How does a small helical binder cover a surface where aromatic side chains lie among charged ones? Burying the rings is favorable, but nearby polar groups need partners if they lose their water. That was the problem at this site on ribonuclease M5 from Mesoplasma florum.

Target: MANEIIIVEGKSDSQKLKKIYGENLITFETNGLGIDDKKLNSIKELSKKNKIIIFTDPDGPGKKIRETIIEFLDVDVFNAFVSKQDIDKNSKKIGLAEASEEAIKKALDNLITYNKKNISISWDEYVKNDFYIKANRIIIANHFNLSEDMSSKSLFKWLNWMNLKVKDIEKIIGE

Starting minibinder: QMEITEDDLSPDDLQFLGSQLSKEEGKAILRSSSPESRRRFLQLLQILIRRGIITEEFLREIQ

Co-folded model of the target and the binder:
Amino acid sequence: MANEIIIVEGKSDSQKLKKIYGENLITFETNGLGIDDKKLNSIKELSKKNKIIIFTDPDGPGKKIRETIIEFLDVDVFNAFVSKQDIDKNSKKIGLAEASEEAIKKALDNLITYNKKNISISWDEYVKNDFYIKANRIIIANHFNLSEDMSSKSLFKWLNWMNLKVKDIEKIIGE
Amino acid sequence: QMEITEDDLSPDDLQFLGSQLSKEEGKAILRSSSPESRRRFLQLLQILIRRGIITEEFLREIQ
Repeated sequence: MANEIIIVEGKSDSQKLKKIYGENLITFETNGLGIDDKKLNSIKELSKKNKIIIFTDPDGPGKKIRETIIEFLDVDVFNAFVSKQDIDKNSKKIGLAEASEEAIKKALDNLITYNKKNISISWDEYVKNDFYIKANRIIIANHFNLSEDMSSKSLFKWLNWMNLKVKDIEKIIGE
Repeated sequence: QMEITEDDLSPDDLQFLGSQLSKEEGKAILRSSSPESRRRFLQLLQILIRRGIITEEFLREIQ
């Protein structure tokens, strides 16, 4: 097995994962909303020799942290997701630390990756079908649990990384 | 009422959209788009001209 580093938002997330998988589990904490250039560069250096798994909260800040890391790195990374439905309804926090052990294990058993070299939709297809327009960007981003305020430039990259074609995107908008 | 405004597209978005646009692609979009999509694309081009990303001559050449 390759060495794995799980990117989480905070200490409580690390402690939750280590309780499940053992104290030797390697985590990297971004410390919430304010991921800075130092942490981004540290993750980039780690990504050269280690498998990176992004496991941030299923909320707006968690989505932005994930998107920022993925867009910054030169290599493809792995992604684990828990849904908001997997979070304890009685918790005031929506976080990985509040998810069940079963949900966490399921998320880590079903990793998702994006191929940053993939091309499936051209620039002219993106523009002529109006996918770049804010109203359509919101619909598309929400369908894929991406940040609603994702820029047109970023969304174009993400559609290609997800191997989506015009017909796939048209079905989403038409729903 | 799908209108394009500068509030909908950041300066980086406008630079991205303009930098990828060739005259051949612009002509193709204008010829193949629905009337609504063509109108919105022309609105985008006017925004790009106002921001200095493309020229009025560029627009004339693709029409």

All structures and binding effects here were computed, and only experiments could confirm them.

## Mutant 1

With p.Met2Pro, p.Glu3Pro and p.Gln20Glu, predicted affinity sank below the starting design's. In the N-terminal loop, Met2 had rested against target Ile133 and Asn136, whereas neither proline held a steady contact. Position 20 still touched target Trp123. The substitutions' individual costs could not be separated.

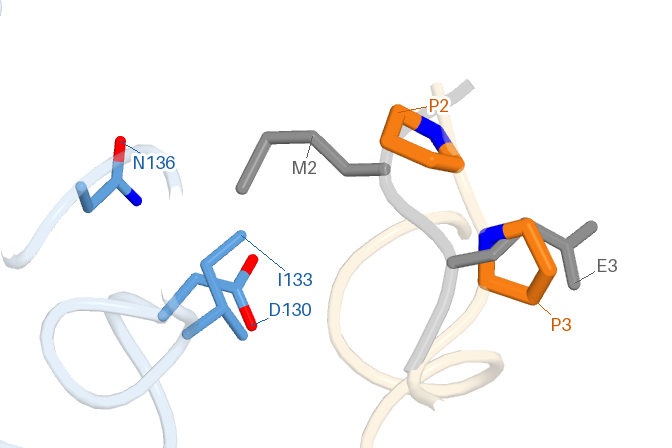
Substitutions p.Met2Pro and p.Glu3Pro, old side chains gray and new orange, with target Asp130, Ile133 and Asn136 in blue. Throughout, dashed lines are the polar contacts of just the one model drawn; the text goes by what most predictions agree on, which may be fewer bonds.

## Mutant 2

The modelled grip of the p.Asp8Gln mutant loosened. This loop residue kept its packing against target Lys134 and its backbone hydrogen bond to Arg137. Removing a negative charge near those basic residues may have hurt, as may small packing losses elsewhere.

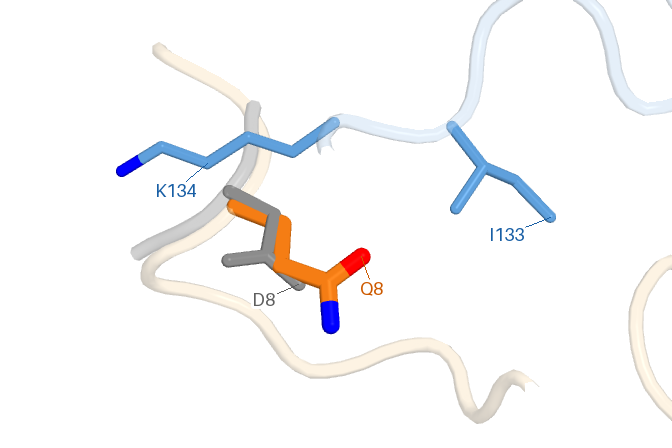
Substitution p.Asp8Gln with target Ile133 and Lys134.

## Mutant 3

My read on p.Arg40Lys was no real difference in predicted affinity. Lysine preserved the salt bridge from helix 3 to target Asp130, and arginine's extra contact with Ile133 seemed dispensable.

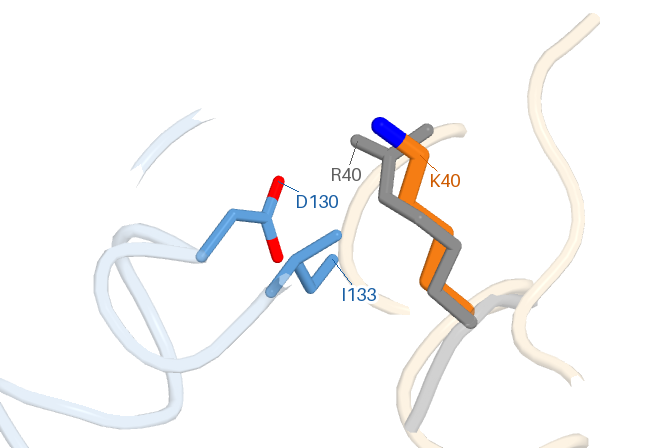
Substitution p.Arg40Lys with target Asp130 and Ile133.

## Mutant 4

Together, p.Met2Glu and p.Ile29Leu left computed binding about the same. Position 2 let go of the target, while Leu29 in helix 2 kept target Trp123, Asp124 and Lys128 but lost Val127. The starting design remained the current lead.

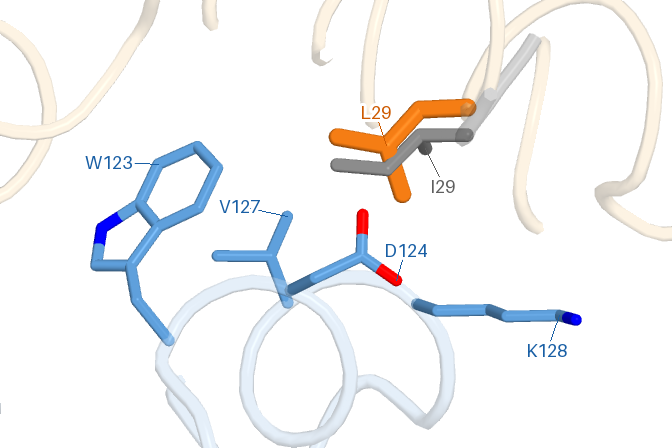
Substitution p.Ile29Leu with target Trp123, Asp124, Val127 and Lys128.

## Mutant 5

With p.Asp8Gln and p.Leu17Phe, predicted affinity rose above the current lead's. In helix 1, Leu17 had touched only target Tyr132, but Phe17 also reached Trp123 and Ser152. Gln8 added a hydrogen bond to the target's Lys134 backbone, and binder Asp12 formed a salt bridge with target Lys153.

Since p.Asp8Gln alone had been unfavorable, the gain pointed to phenylalanine, whose broad ring probably spanned the target's aromatics better. Both substitutions were carried forward.

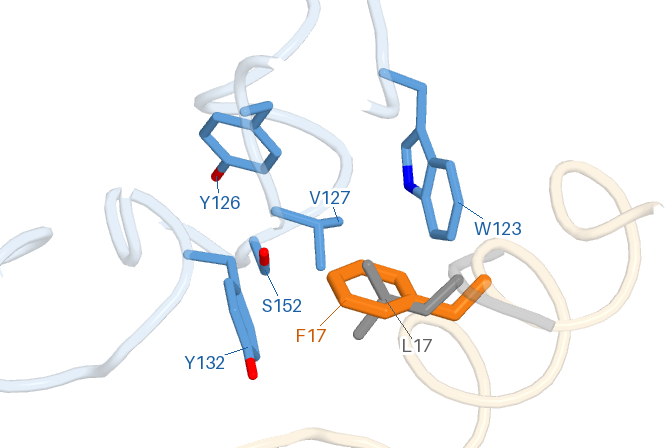
Substitution p.Leu17Phe with target Trp123, Tyr132 and Ser152.

## Mutant 6

With p.Asp13Asn, p.Ser32Gln and p.Leu44Lys, the modelled grip loosened sharply, and the binder sat differently. Asp13 in helix 1 had hydrogen-bonded to the backbone of target Ser152 and Lys153; Asn13 had no steady partner. Gln32 now met target Trp123, and position 44 exchanged packing on target Tyr132 for a salt bridge to Asp130. The new contacts apparently could not replace the old.

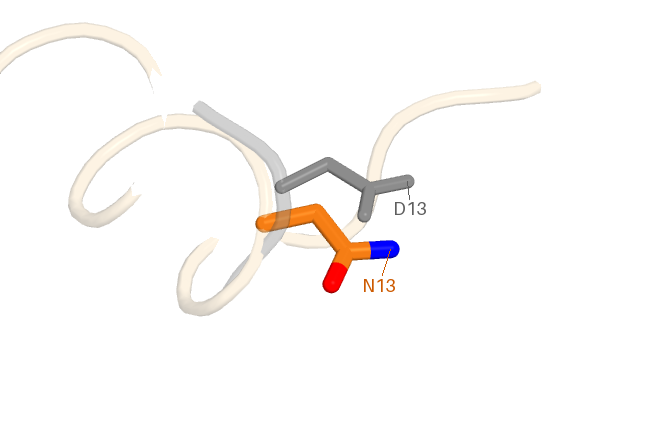
Substitution p.Asp13Asn, with the old binder overlaid on the new pose.

## Mutant 7

My read on p.Leu21Phe with p.Ile29Arg was a large loss of predicted affinity. Both original residues had leaned on target Trp123, and Ile29 also on Asp124, Val127 and Lys128. Extra bulk or charge may have disrupted this patch, but the mutant could not be placed reliably enough to tell.

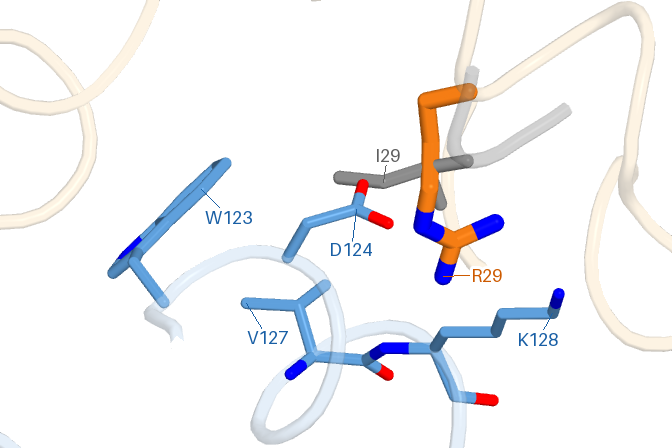
Substitution p.Ile29Arg with target Trp123, Asp124, Val127 and Lys128.

## Mutant 8

The substitution p.Phe16Trp improved computed binding. This helix 1 position retained target Trp123, Lys153 and Phe156 and added Tyr126, while neighboring Phe17 reached target Val127. The larger indole probably filled this aromatic surface more completely. This mutant became the current lead.

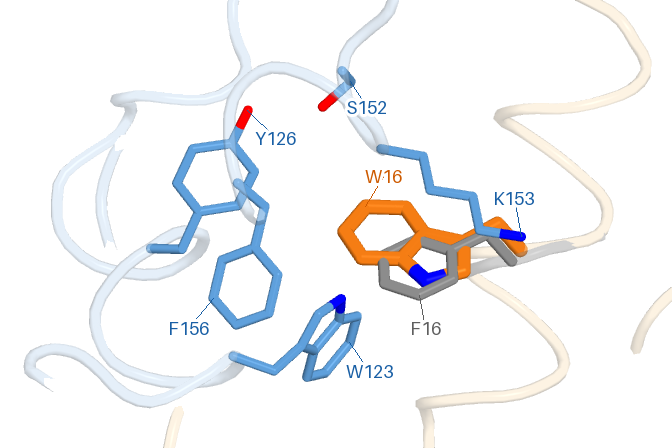
Substitution p.Phe16Trp with target Trp123, Tyr126, Lys153 and Phe156.

## Mutant 9

With p.Leu21Met, p.Glu25Lys and p.Arg40Val, predicted affinity stayed about level, and the current lead stood. Positions 21 and 25 still touched target Trp123. Lys25 gained a salt bridge to target Asp124, while Val40 kept target Ile133 but could not pair with Asp130. These effects may have cancelled, or each may have been small.

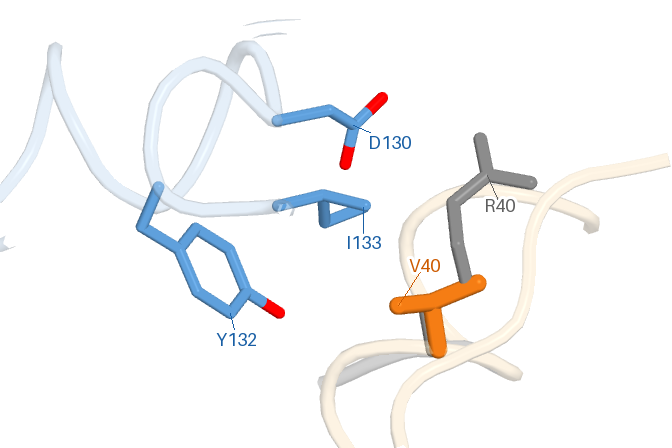
Substitution p.Arg40Val with target Asp130, Tyr132 and Ile133.

## Mutant 10

With p.Met2Tyr and p.Ile4Phe, the modelled grip neither tightened nor loosened appreciably. Met2 had only grazed the target in the current lead, and Tyr2 found no lasting contact. Phe4 kept target Tyr132 but lost Ile133. Neither substitution was retained.

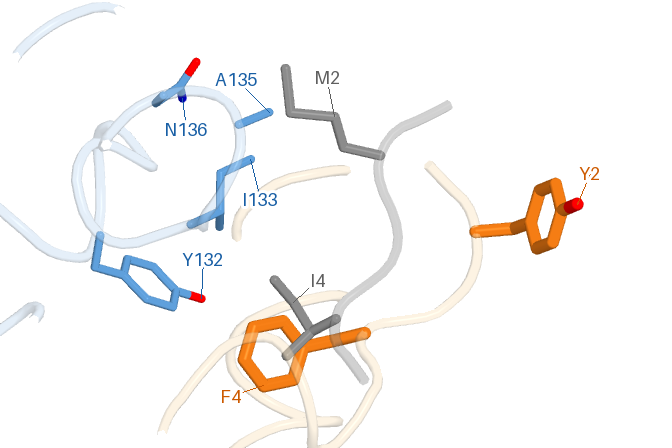
Substitutions p.Ile4Phe and p.Met2Tyr with target Tyr132, Ile133, Ala135 and Asn136.

## Mutant 11

My read on p.Trp16Phe with p.Ser37Ala was a loss of predicted affinity. Phe16 no longer reached target Tyr126, and Ala37 in helix 3 lacked the hydroxyl that had hydrogen-bonded to target Asp130 and the Lys128 backbone. Mutant 8 had already favored tryptophan, so the serine's own contribution remained uncertain.

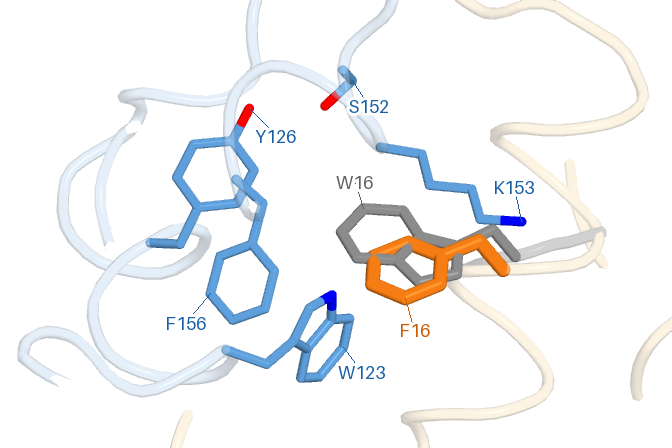
Substitution p.Trp16Phe with target Trp123, Tyr126, Lys153 and Phe156.

## Mutant 12

Together, p.Leu9Phe, p.Glu25Ala and p.Ser33Ala made computed binding slightly better. Loop positions that had only brushed the target now settled against it, Phe9 on Tyr132 and Ser152, and Ala33 on Lys128. Ala25 still touched target Trp123, and dropping its predecessor's charge may have eased repulsion from target Asp124. No substitution could be credited alone, and all three entered the current lead.

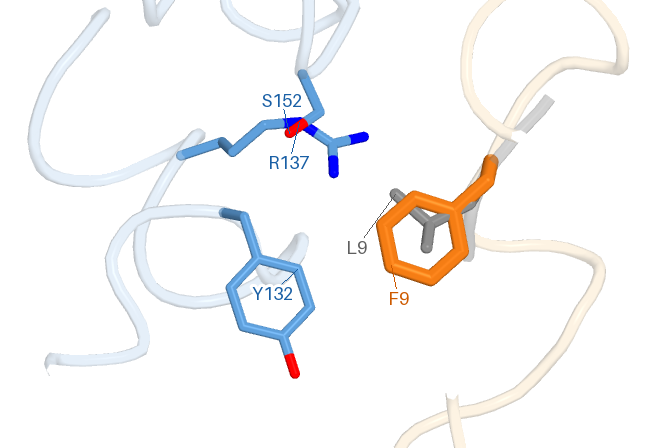
Substitution p.Leu9Phe with target Tyr132, Arg137 and Ser152.

## Mutant 13

The p.Asp13Leu mutant's predicted affinity fell below the current lead's. Leucine still touched target Ser152 and Lys153 but could not hydrogen-bond to their backbone, and binder Gln8 lost its contacts too. Those target residues begin a helix, where exposed backbone NH groups generally welcome a carboxylate, which probably explained the preference for aspartate.

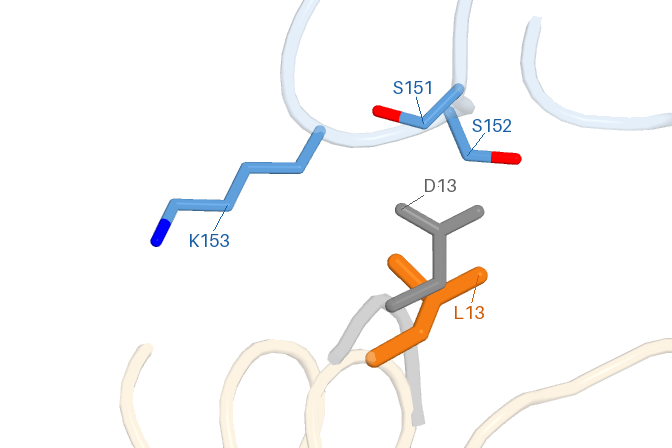
Substitution p.Asp13Leu with target Ser151, Ser152 and Lys153.

## Mutant 14

With p.Asp13Gln, p.Trp16Tyr and p.Ile29Met, the modelled grip loosened greatly. The original residues had supplied the hydrogen bonds to target Ser152 and Lys153 and packing around target Trp123. Disturbing both regions may have been too much, though no dependable bound arrangement emerged to show how.

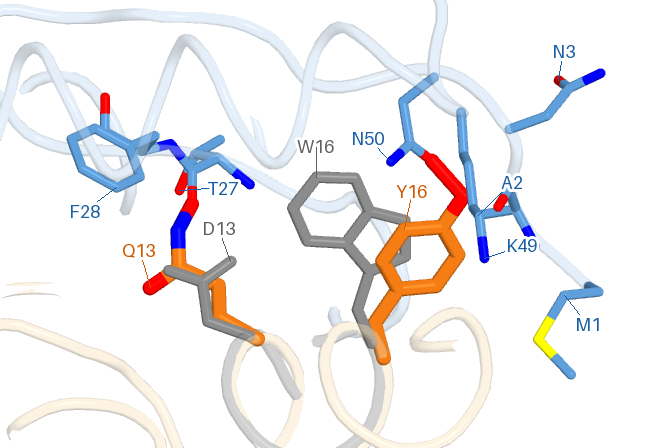
Substitutions p.Trp16Tyr and p.Asp13Gln, with the old binder overlaid on the new pose and target residues including Asn3, Phe28 and Lys49.

## Mutant 15

My read on p.Ile4Ser with p.Phe17Asn was a steep drop in predicted affinity. Ile4 had covered target Tyr132 and Ile133, and Phe17 had spanned target Trp123, Tyr132 and Ser152. Small polar side chains presumably suited this largely nonpolar surface poorly, but the mutant's placement was too uncertain to interpret.

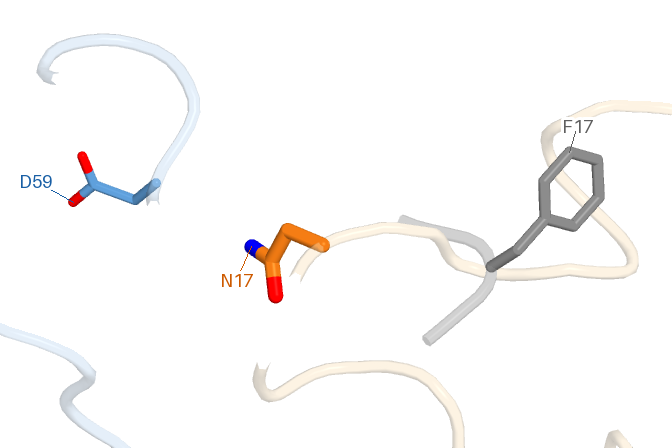
Substitution p.Phe17Asn, with the old binder overlaid on the new pose and target Asp59.

## What the predictions favored

Mutant 12 was the best overall, with far better predicted binding than the start and a confidently modelled interface. It carried p.Asp8Gln, p.Leu9Phe, p.Phe16Trp, p.Leu17Phe, p.Glu25Ala and p.Ser33Ala.

Final minibinder: QMEITEDQFSPDDLQWFGSQLSKEAGKAILRSASPESRRRFLQLLQILIRRGIITEEFLREIQ

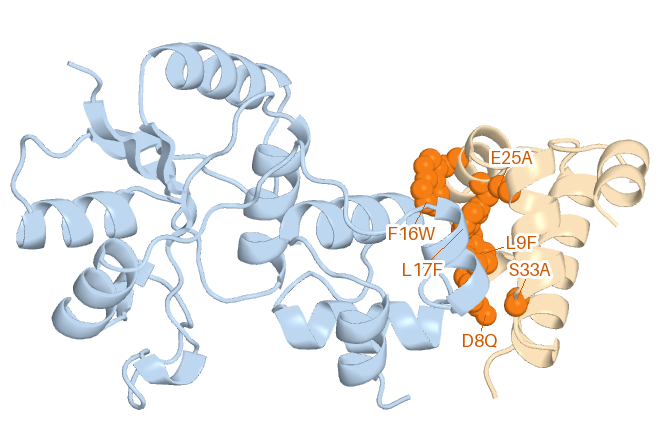
The final complex, target pale blue and binder pale orange, with side chains that differ from the start as orange spheres.

The predictions favored large aromatics on the binder's first helix: Trp16 against target Trp123, Tyr126 and Phe156, and Phe17 linking target Trp123 and Tyr132. Nonpolar side chains at binder positions 4, 9, 21, 29, 41 and 44 extended that packing. The best-supported polar feature was binder Asp13, accepting hydrogen bonds from the target backbone, while Ser37 offered a hydroxyl to target Asp130.

Binder positions 2, 25 and 40 appeared more forgiving. The changes to avoid were replacing Asp13 or shrinking Trp16 and, judging only from combined substitutions, putting prolines near the N-terminus or polar and charged side chains at positions 4, 17, 29 and 44.